# Substitutions in a minibinder against Vogesella FliT

The starting design was an 89-residue minibinder that laid its second helix along the helices of its target, the flagellar protein FliT from Vogesella. All structures and binding effects here are computational predictions, with no experimental measurements behind them.

Target sequence: MSEMAGQDAAILSHYSALTAQMLAVAQHEDWEAWLLLGEQRDQCFDLLRECLQLGALDEQTRAILVETLQQNQQMEKLVAIRHHELSELLQSLRQQQKISTTYR

Starting binder: SLDLLNMTEEEFEAAIEKVEDKIEELEEEVEELEEELEEGDEEKAAEIRIKKIRIVKAQMTRIRLEMAKFASKLSNLSKQNKEFIKLLN

Structure prediction before any mutation:
């Protein structure tokens, strides 16, 4: 017997759609879009959190959450690559700064 | 003075915008000075060098803000995943 109300199911569906969109833009390296969608998803999660306290999950809801976790895991790997790229750029800029201050 | 671990997303965006605006301002100033620079003008050459150092420092600040912004989003994602994992038990 489902314990999710219709409004709660709509909130979860919206969260899931935002997650799929976030994965898609991350795969295309559109990090500005990824950050914007993430902000919207965080707001959506605040609404969803109240629903998550209400009882046992039906099978459809469980499948959506499992898919969301898998998509989040894929995004984490892509974000880690981006973070490493930024770290390398920062290190390059530190080297450039040292050269600039040396030749005053 | 800026606590990157506790910034909101609006604070990150505002800080990045301020730094990007500063970079653009400095780049325009350097471009103008370089157009006016004559051979042997060591004071203007030094001024250009100082402004270029400021550009590099500002670029480093922008990169640190972006890295912190990604770290903040990953932290939120991890917290949300933990709540979902509890529900799936």
């Amino acid at each position: 017997m489902s314990e999710m109300a219709g409004q709660d199911a709509a909130i979860l569906s919206h969260y899931s759609a935002l997650t799929a969109q976030m994965l898609a833009v991350a795969q295309h390296e559109d990090w500005e879009a990824w950050l914007l969608l993430g902000e919207q998803r965080d707001q959506c999660f605040d609404l969803l959190r109240e629903c998550l306290q209400l009882g046992a999950l039906d099978e459809q809801t469980r499948a959506i959450l499992v898919e969301t976790l898998q998509q989040n895991q894929q995004m984490e790997k892509l974000v880690a690559i981006r973070h490493h790229e930024l770290s390398e750029l920062l290190q390059s800029l530190r080297q450039q700064q040292k050269i600039s201050t040396t030749y005053r | 003075s800026l606590d990157l671990l506790n910034m909101t997303e609006e604070e990150f965006e505002a800080a990045i915008e301020k730094v990007e605006d500063k970079i653009e301002e400095l780049e325009e100033e350097v471009e103008e000075l370089e157009e006016e620079l004559e051979e042997g003008d060591e004071e203007k050459a030094a001024e250009i060098r100082i402004k270029k150092i400021r550009i590099v420092k500002a670029q480093m600040t922008r990169i640190r803000l972006e890295m912190a912004k990604f770290a903040s989003k990953l932290s939120n994602l991890s917290k949300q995943n933990k709540e979902f994992i509890k529900l799936l038990n």

Binder residues I53 to M67 followed the target's C-terminal helix. In the middle, binder F70 lay among target W31, W34, L35, V79, R82 and L86, while binder K73, N76 and Q80 made polar contacts with target D42. Farther along, binder F84 and L88 met a largely hydrophobic surface around target L65.

Each step made substitutions in the current lead, initially the starting design, and was compared with it.

## Step 1: I63Q+M67F+L88F

I63Q+M67F+L88F sharply reduced predicted binding. Binder Q63 gave up isoleucine's contacts with target L86, L89 and L90, touching L93 instead. Both phenylalanines kept their predecessors' packing partners, but binder 88 lost its backbone hydrogen bond to target R62. The rings may have been too bulky.

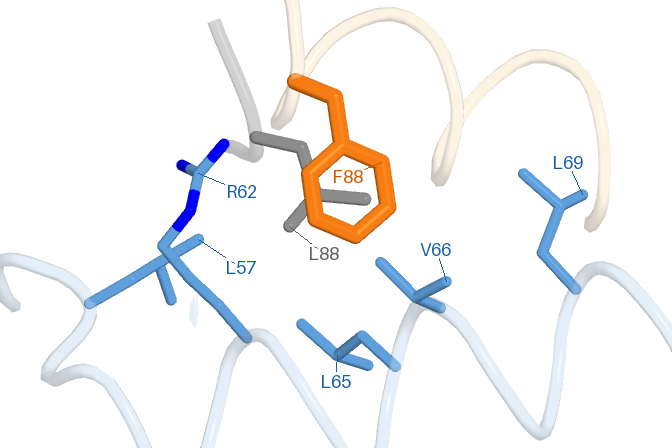
L88F beside target R62, L65 and V66, with the old side chain gray, the new one orange and target residues blue. Throughout, dashed lines are the polar contacts of just the one model drawn; the text follows the consensus of the predictions, so the two can differ.

## Step 2: L77E+N81Q

L77E+N81Q scored below the current lead, and the binder adopted a different pose. Binder E77 left target N72 and E76 for a salt bridge with R41, close to the like-charged D42. Binder Q81 hydrogen-bonded to target Y15, T68 and N72. The added polar bonds evidently did not compensate for the rearrangement.

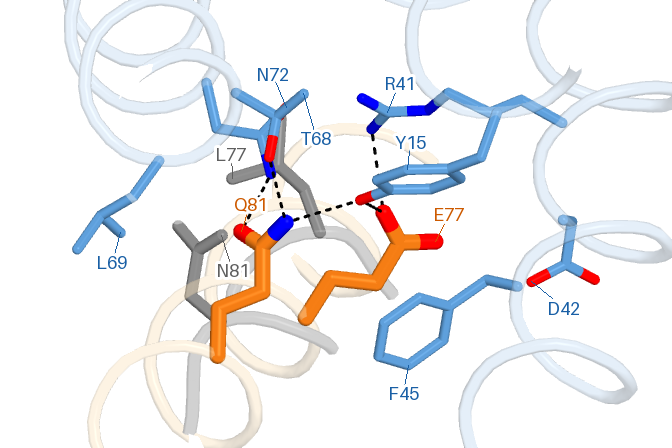
L77E+N81Q among target Y15, R41, D42, T68 and N72.

## Step 3: M60F+L87W+L88V

With M60F+L87W+L88V, predicted binding fell. Binder W87 reached beyond target L52 to F45, L48, R49 and L65, and binder V88 kept leucine's partners. Binder F60, however, lost target L93. Broader packing at one position did not ensure a better design.

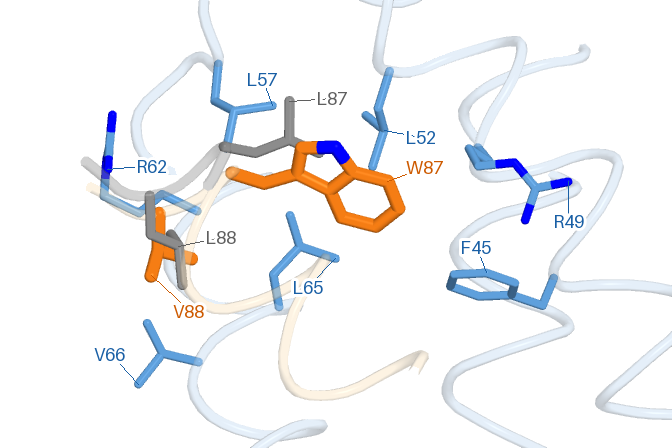
L87W+L88V near target F45, R49, L52, R62 and L65.

## Step 4: E9D+E13D+Q59A

E9D+E13D+Q59A left predicted binding essentially unchanged. Binder D9, on the first helix, remained near target E39 and also approached the acidic D42. Binder 13 had no lasting contact and binder 59 only grazed target L93, so little was probably at stake.

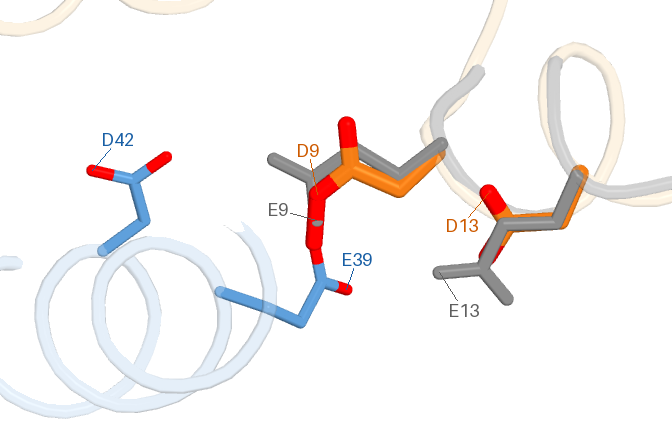
E9D+E13D with target E39 and D42.

## Step 5: M60F+K69Y

M60F+K69Y was predicted to weaken binding greatly. Binder F60 still met target L90, L93 and R94, and binder Y69 still met target L35. Nearby, though, binder I53 lost target S100, and binder V56 lost target L93 and Q96. A rigid ring replacing flexible methionine may have unsettled that end of the interface.

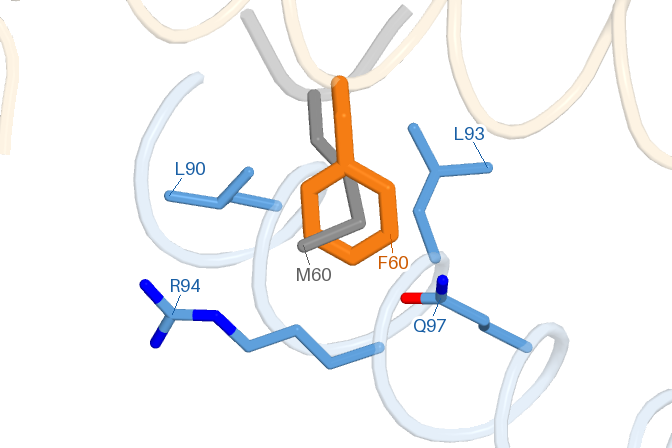
M60F against target L90, L93, R94 and Q97.

## Step 6: E66A+L74M

E66A+L74M scored about level with the current lead. Binder E66 had only brushed target R82 and L86, leaving little to lose. Binder M74, hydrophobic like leucine, preserved the packing against target E76 and V79.

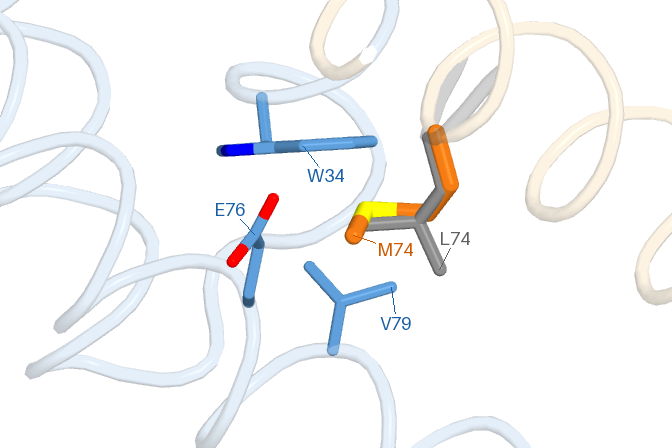
L74M beside target W34, E76 and V79.

## Step 7: R49N+F84V+L88T

Predicted binding was reduced by R49N+F84V+L88T. Binder 49 made no stable contact either way. The small binder V84 no longer reached target Y15, L48 or T68, and binder T88 traded packing on target R62 and V66 for L57. Shorter side chains probably underfilled this hydrophobic patch.

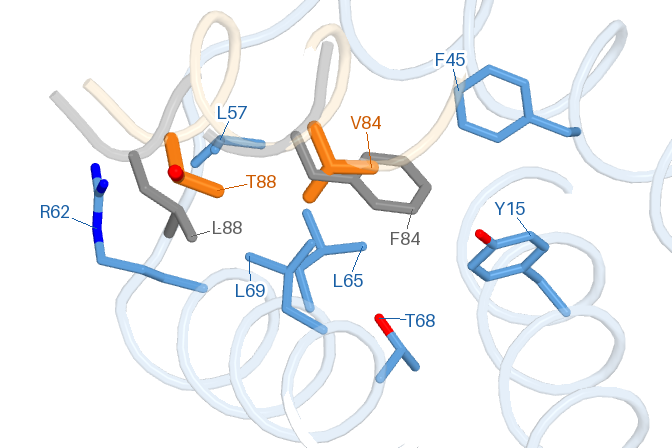
F84V+L88T near target Y15, F45, L57, R62 and L65.

## Step 8: E13R+M67F+L88Q

E13R+M67F+L88Q scored far below the current lead. Binder R13 only skimmed target L36. Binder F67 lost target L86, and the polar binder Q88 lost packing on target R62 and L65. As in step 1, positions 67 and 88 changed together, so their effects could not be separated.

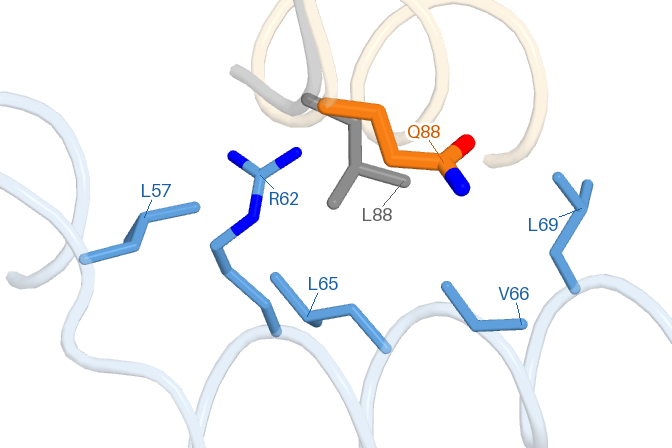
L88Q beside target R62, L65 and V66.

## Step 9: E9D+E83S

E9D+E83S made little difference to predicted binding. Binder D9 kept a negative charge beside target E39, and binder S83 still touched target F45, suggesting that glutamate's length and charge were dispensable there.

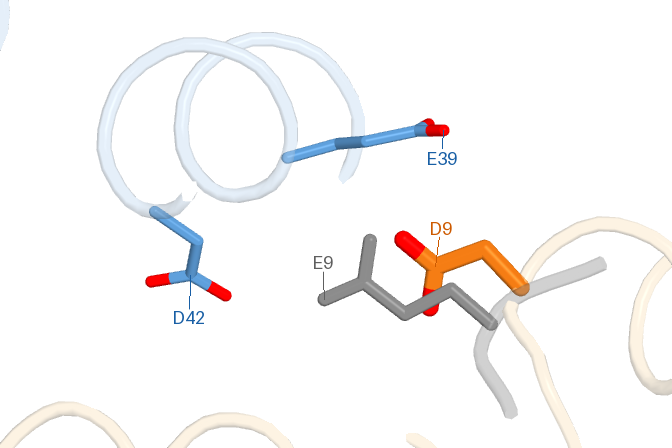
E9D near target E39 and D42.

## Step 10: K57M+M60W+M67N

K57M+M60W+M67N reduced predicted binding by a wide margin. Binder W60 gained a hydrogen bond to the backbone of target L90, and binder N67 one to target S87. Meanwhile, binder M57 nearly lost target Q97, binder V56 lost target L93, and binder I63 lost target L86. The large indole may have disturbed its neighbours' packing.

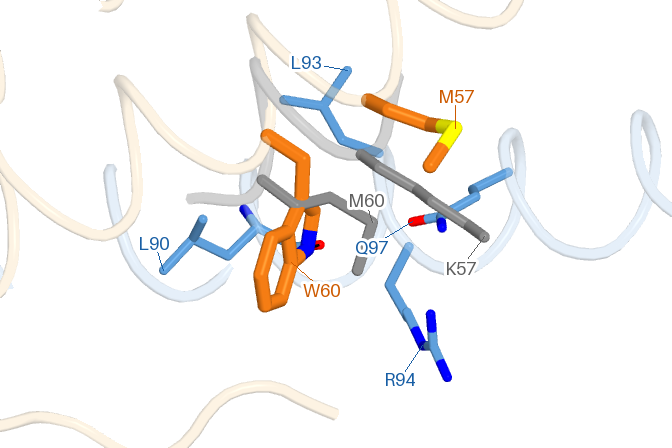
K57M+M60W along target L90, L93, R94 and Q97.

## Step 11: E9R+M67L+L87Y

After E9R+M67L+L87Y, predicted binding was about the same. Binder R9 replaced a like-charge pairing with a salt bridge to target E39, and binder Y87 added target Q53. Binder L67 retained target H83 and L86 but not S87, while binder F70 lost target L35 and V79. Gains and losses may have cancelled.

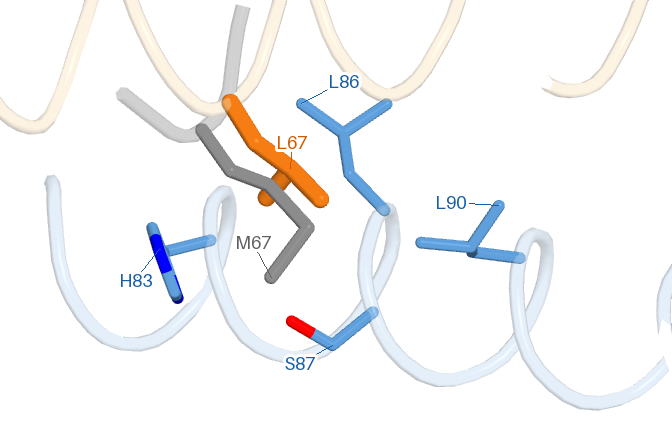
M67L against target H83, L86, S87 and L90.

## Step 12: V56Y+M67S+L88H

V56Y+M67S+L88H was predicted to weaken binding severely. Binder Y56 lost target L93. Binder S67 hydrogen-bonded to target H83 but gave up all of methionine's packing, and binder H88 packed only against target V66. Each position shed a contact with a target leucine, a plausible source of the decline.

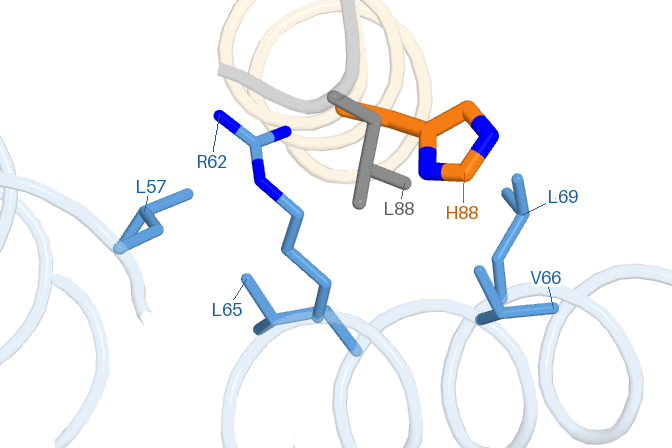
L88H beside target R62, L65 and V66.

## Step 13: M60Q+I63T

M60Q+I63T improved predicted binding and became the current lead. Binder Q60 preserved methionine's packing on target L90, L93 and R94, while its amide added hydrogen bonds to target Q97 and the L93 backbone. Binder T63 retained target L86 and L90 but released L89. Adding polar bonds while keeping most of the packing probably helped, although neither substitution was tried alone.

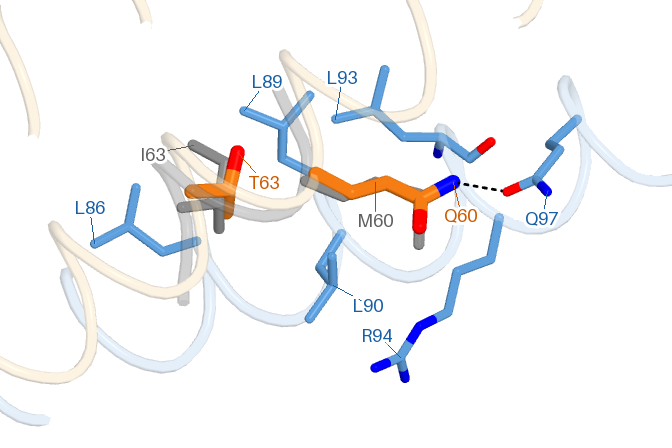
M60Q+I63T along target L86, L89, L90, L93, R94 and Q97.

## Step 14: Q59F+F70E+L77N

Q59F+F70E+L77N scored far below the current lead, which now carried Q60 and T63, and the pose shifted. Binder E70 formed a salt bridge with target R82 but lost W31, W34 and V79. Binder N77 moved to target W34 and R41, and binder F59 lost target L93. A charge probably suited the mostly hydrophobic surroundings of position 70 poorly. As in step 2, a polar residue at 77 accompanied an altered pose.

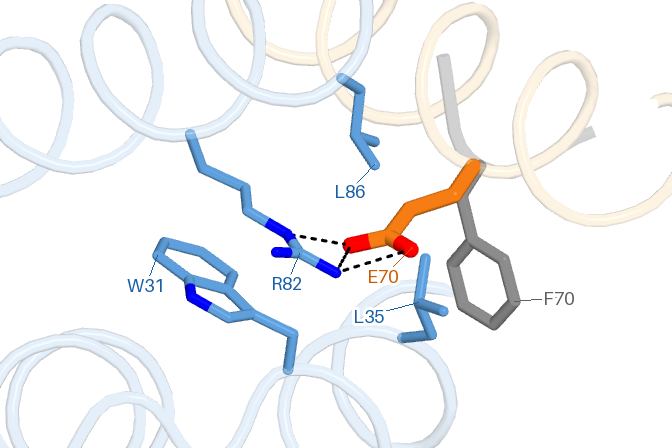
F70E near target W31, L35, R82 and L86, with the old binder laid onto the new pose.

## Step 15: K73N+F84Y

K73N+F84Y brought a large reduction in predicted binding. Binder N73 kept target W34 but lost the salt bridge to D42. Binder Y84 lost target F45 and L48, while binder I85 and L88 lost target L69 and L65, respectively. The added hydroxyl may have fitted this hydrophobic patch badly.

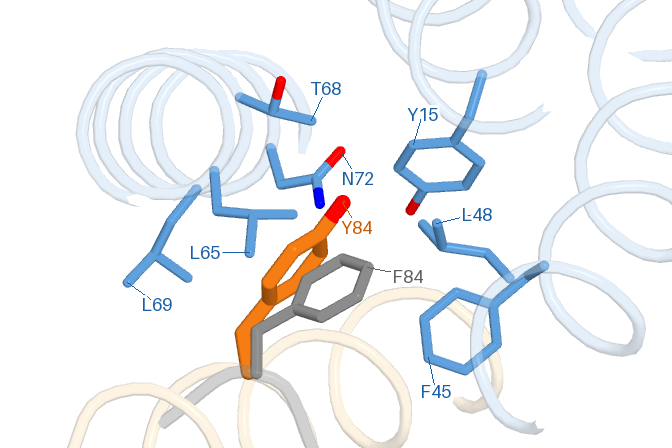
F84Y among target Y15, F45, L48, L65 and L69.

## Step 16: I53L+Q60I+K73L

Predicted binding was largely unchanged by I53L+Q60I+K73L. Binder L53 moved from target S100 and T101 to Q97, and binder I60 lost glutamine's hydrogen bonds but kept its packing. Binder L73 exchanged the salt bridge to target D42 for added packing on L35 and G38. Hydrophobic contact apparently could replace these polar bonds, so the salt bridge alone may not explain step 15.

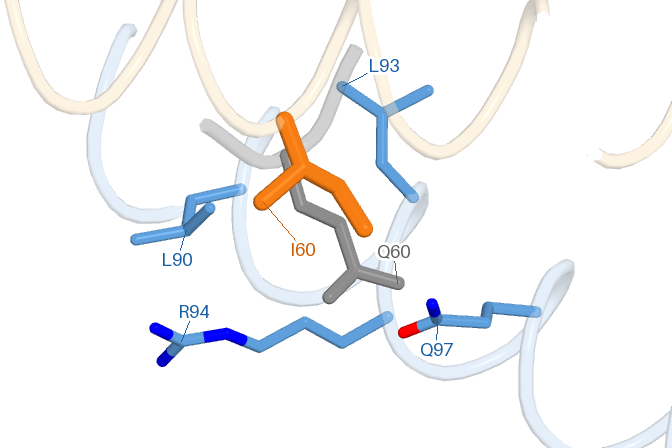
Q60I against target L90, L93, R94 and Q97.

## Step 17: E9Q+V56I+F70L

E9Q+V56I+F70L was predicted to strengthen binding and became the current lead. Binder Q9 still touched target E39, now without a negative charge. The slightly larger binder I56 kept target L93, Q96 and Q97. Binder L70 remained hydrophobic but held only target W34 and R82. The contacts do not readily explain the gain, and no single substitution can be credited.

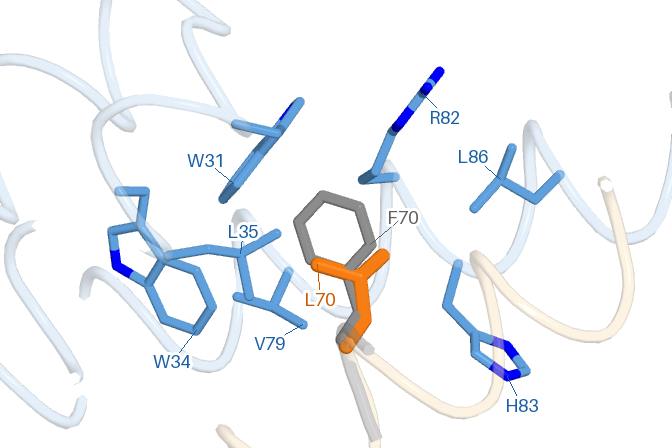
F70L among target W31, W34, L35, V79, R82 and L86.

## The final design

The best design combined M60Q+I63T with E9Q+V56I+F70L. It scored far above the start, with a confidently predicted interface.

Final binder: SLDLLNMTQEEFEAAIEKVEDKIEELEEEVEELEEELEEGDEEKAAEIRIKKIRIIKAQQTRTRLEMAKLASKLSNLSKQNKEFIKLLN

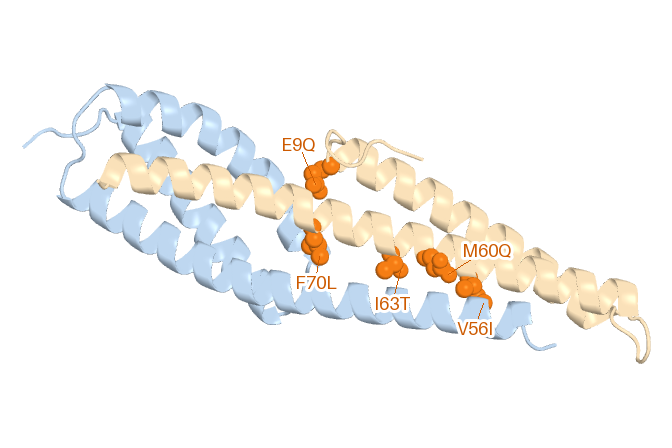
The final complex, with the target pale blue, the binder pale orange and side chains that differ from the start as orange spheres.

## What the predictions favor against FliT

Because substitutions always came in groups, these preferences are inferences. The patch formed by target Y15, F45, L48, L65, V66 and L69 appeared to want phenylalanine at binder 84 and leucine at 88. Every design that replaced either scored lower.

Along target L86 to Q97, the predictions favored moderately sized side chains: isoleucine or valine at binder 56, glutamine at 60 together with threonine at 63, and methionine or leucine at 67. Isoleucine was also tolerated at 60.

In the middle, they favored leucine or phenylalanine at binder 70, against target W34 and R82, and leucine at 77. Binder 73 accepted lysine or leucine. Binder N76 and Q80 hydrogen-bonded to target D42 in the final design but were never varied.

The predictions argued against aromatic rings at binder 60 and 67, small polar residues at 67, glutamate at 70 and polar residues at 77. New hydrogen bonds and salt bridges generally accompanied lower predicted binding when they came with lost hydrophobic packing or an altered pose.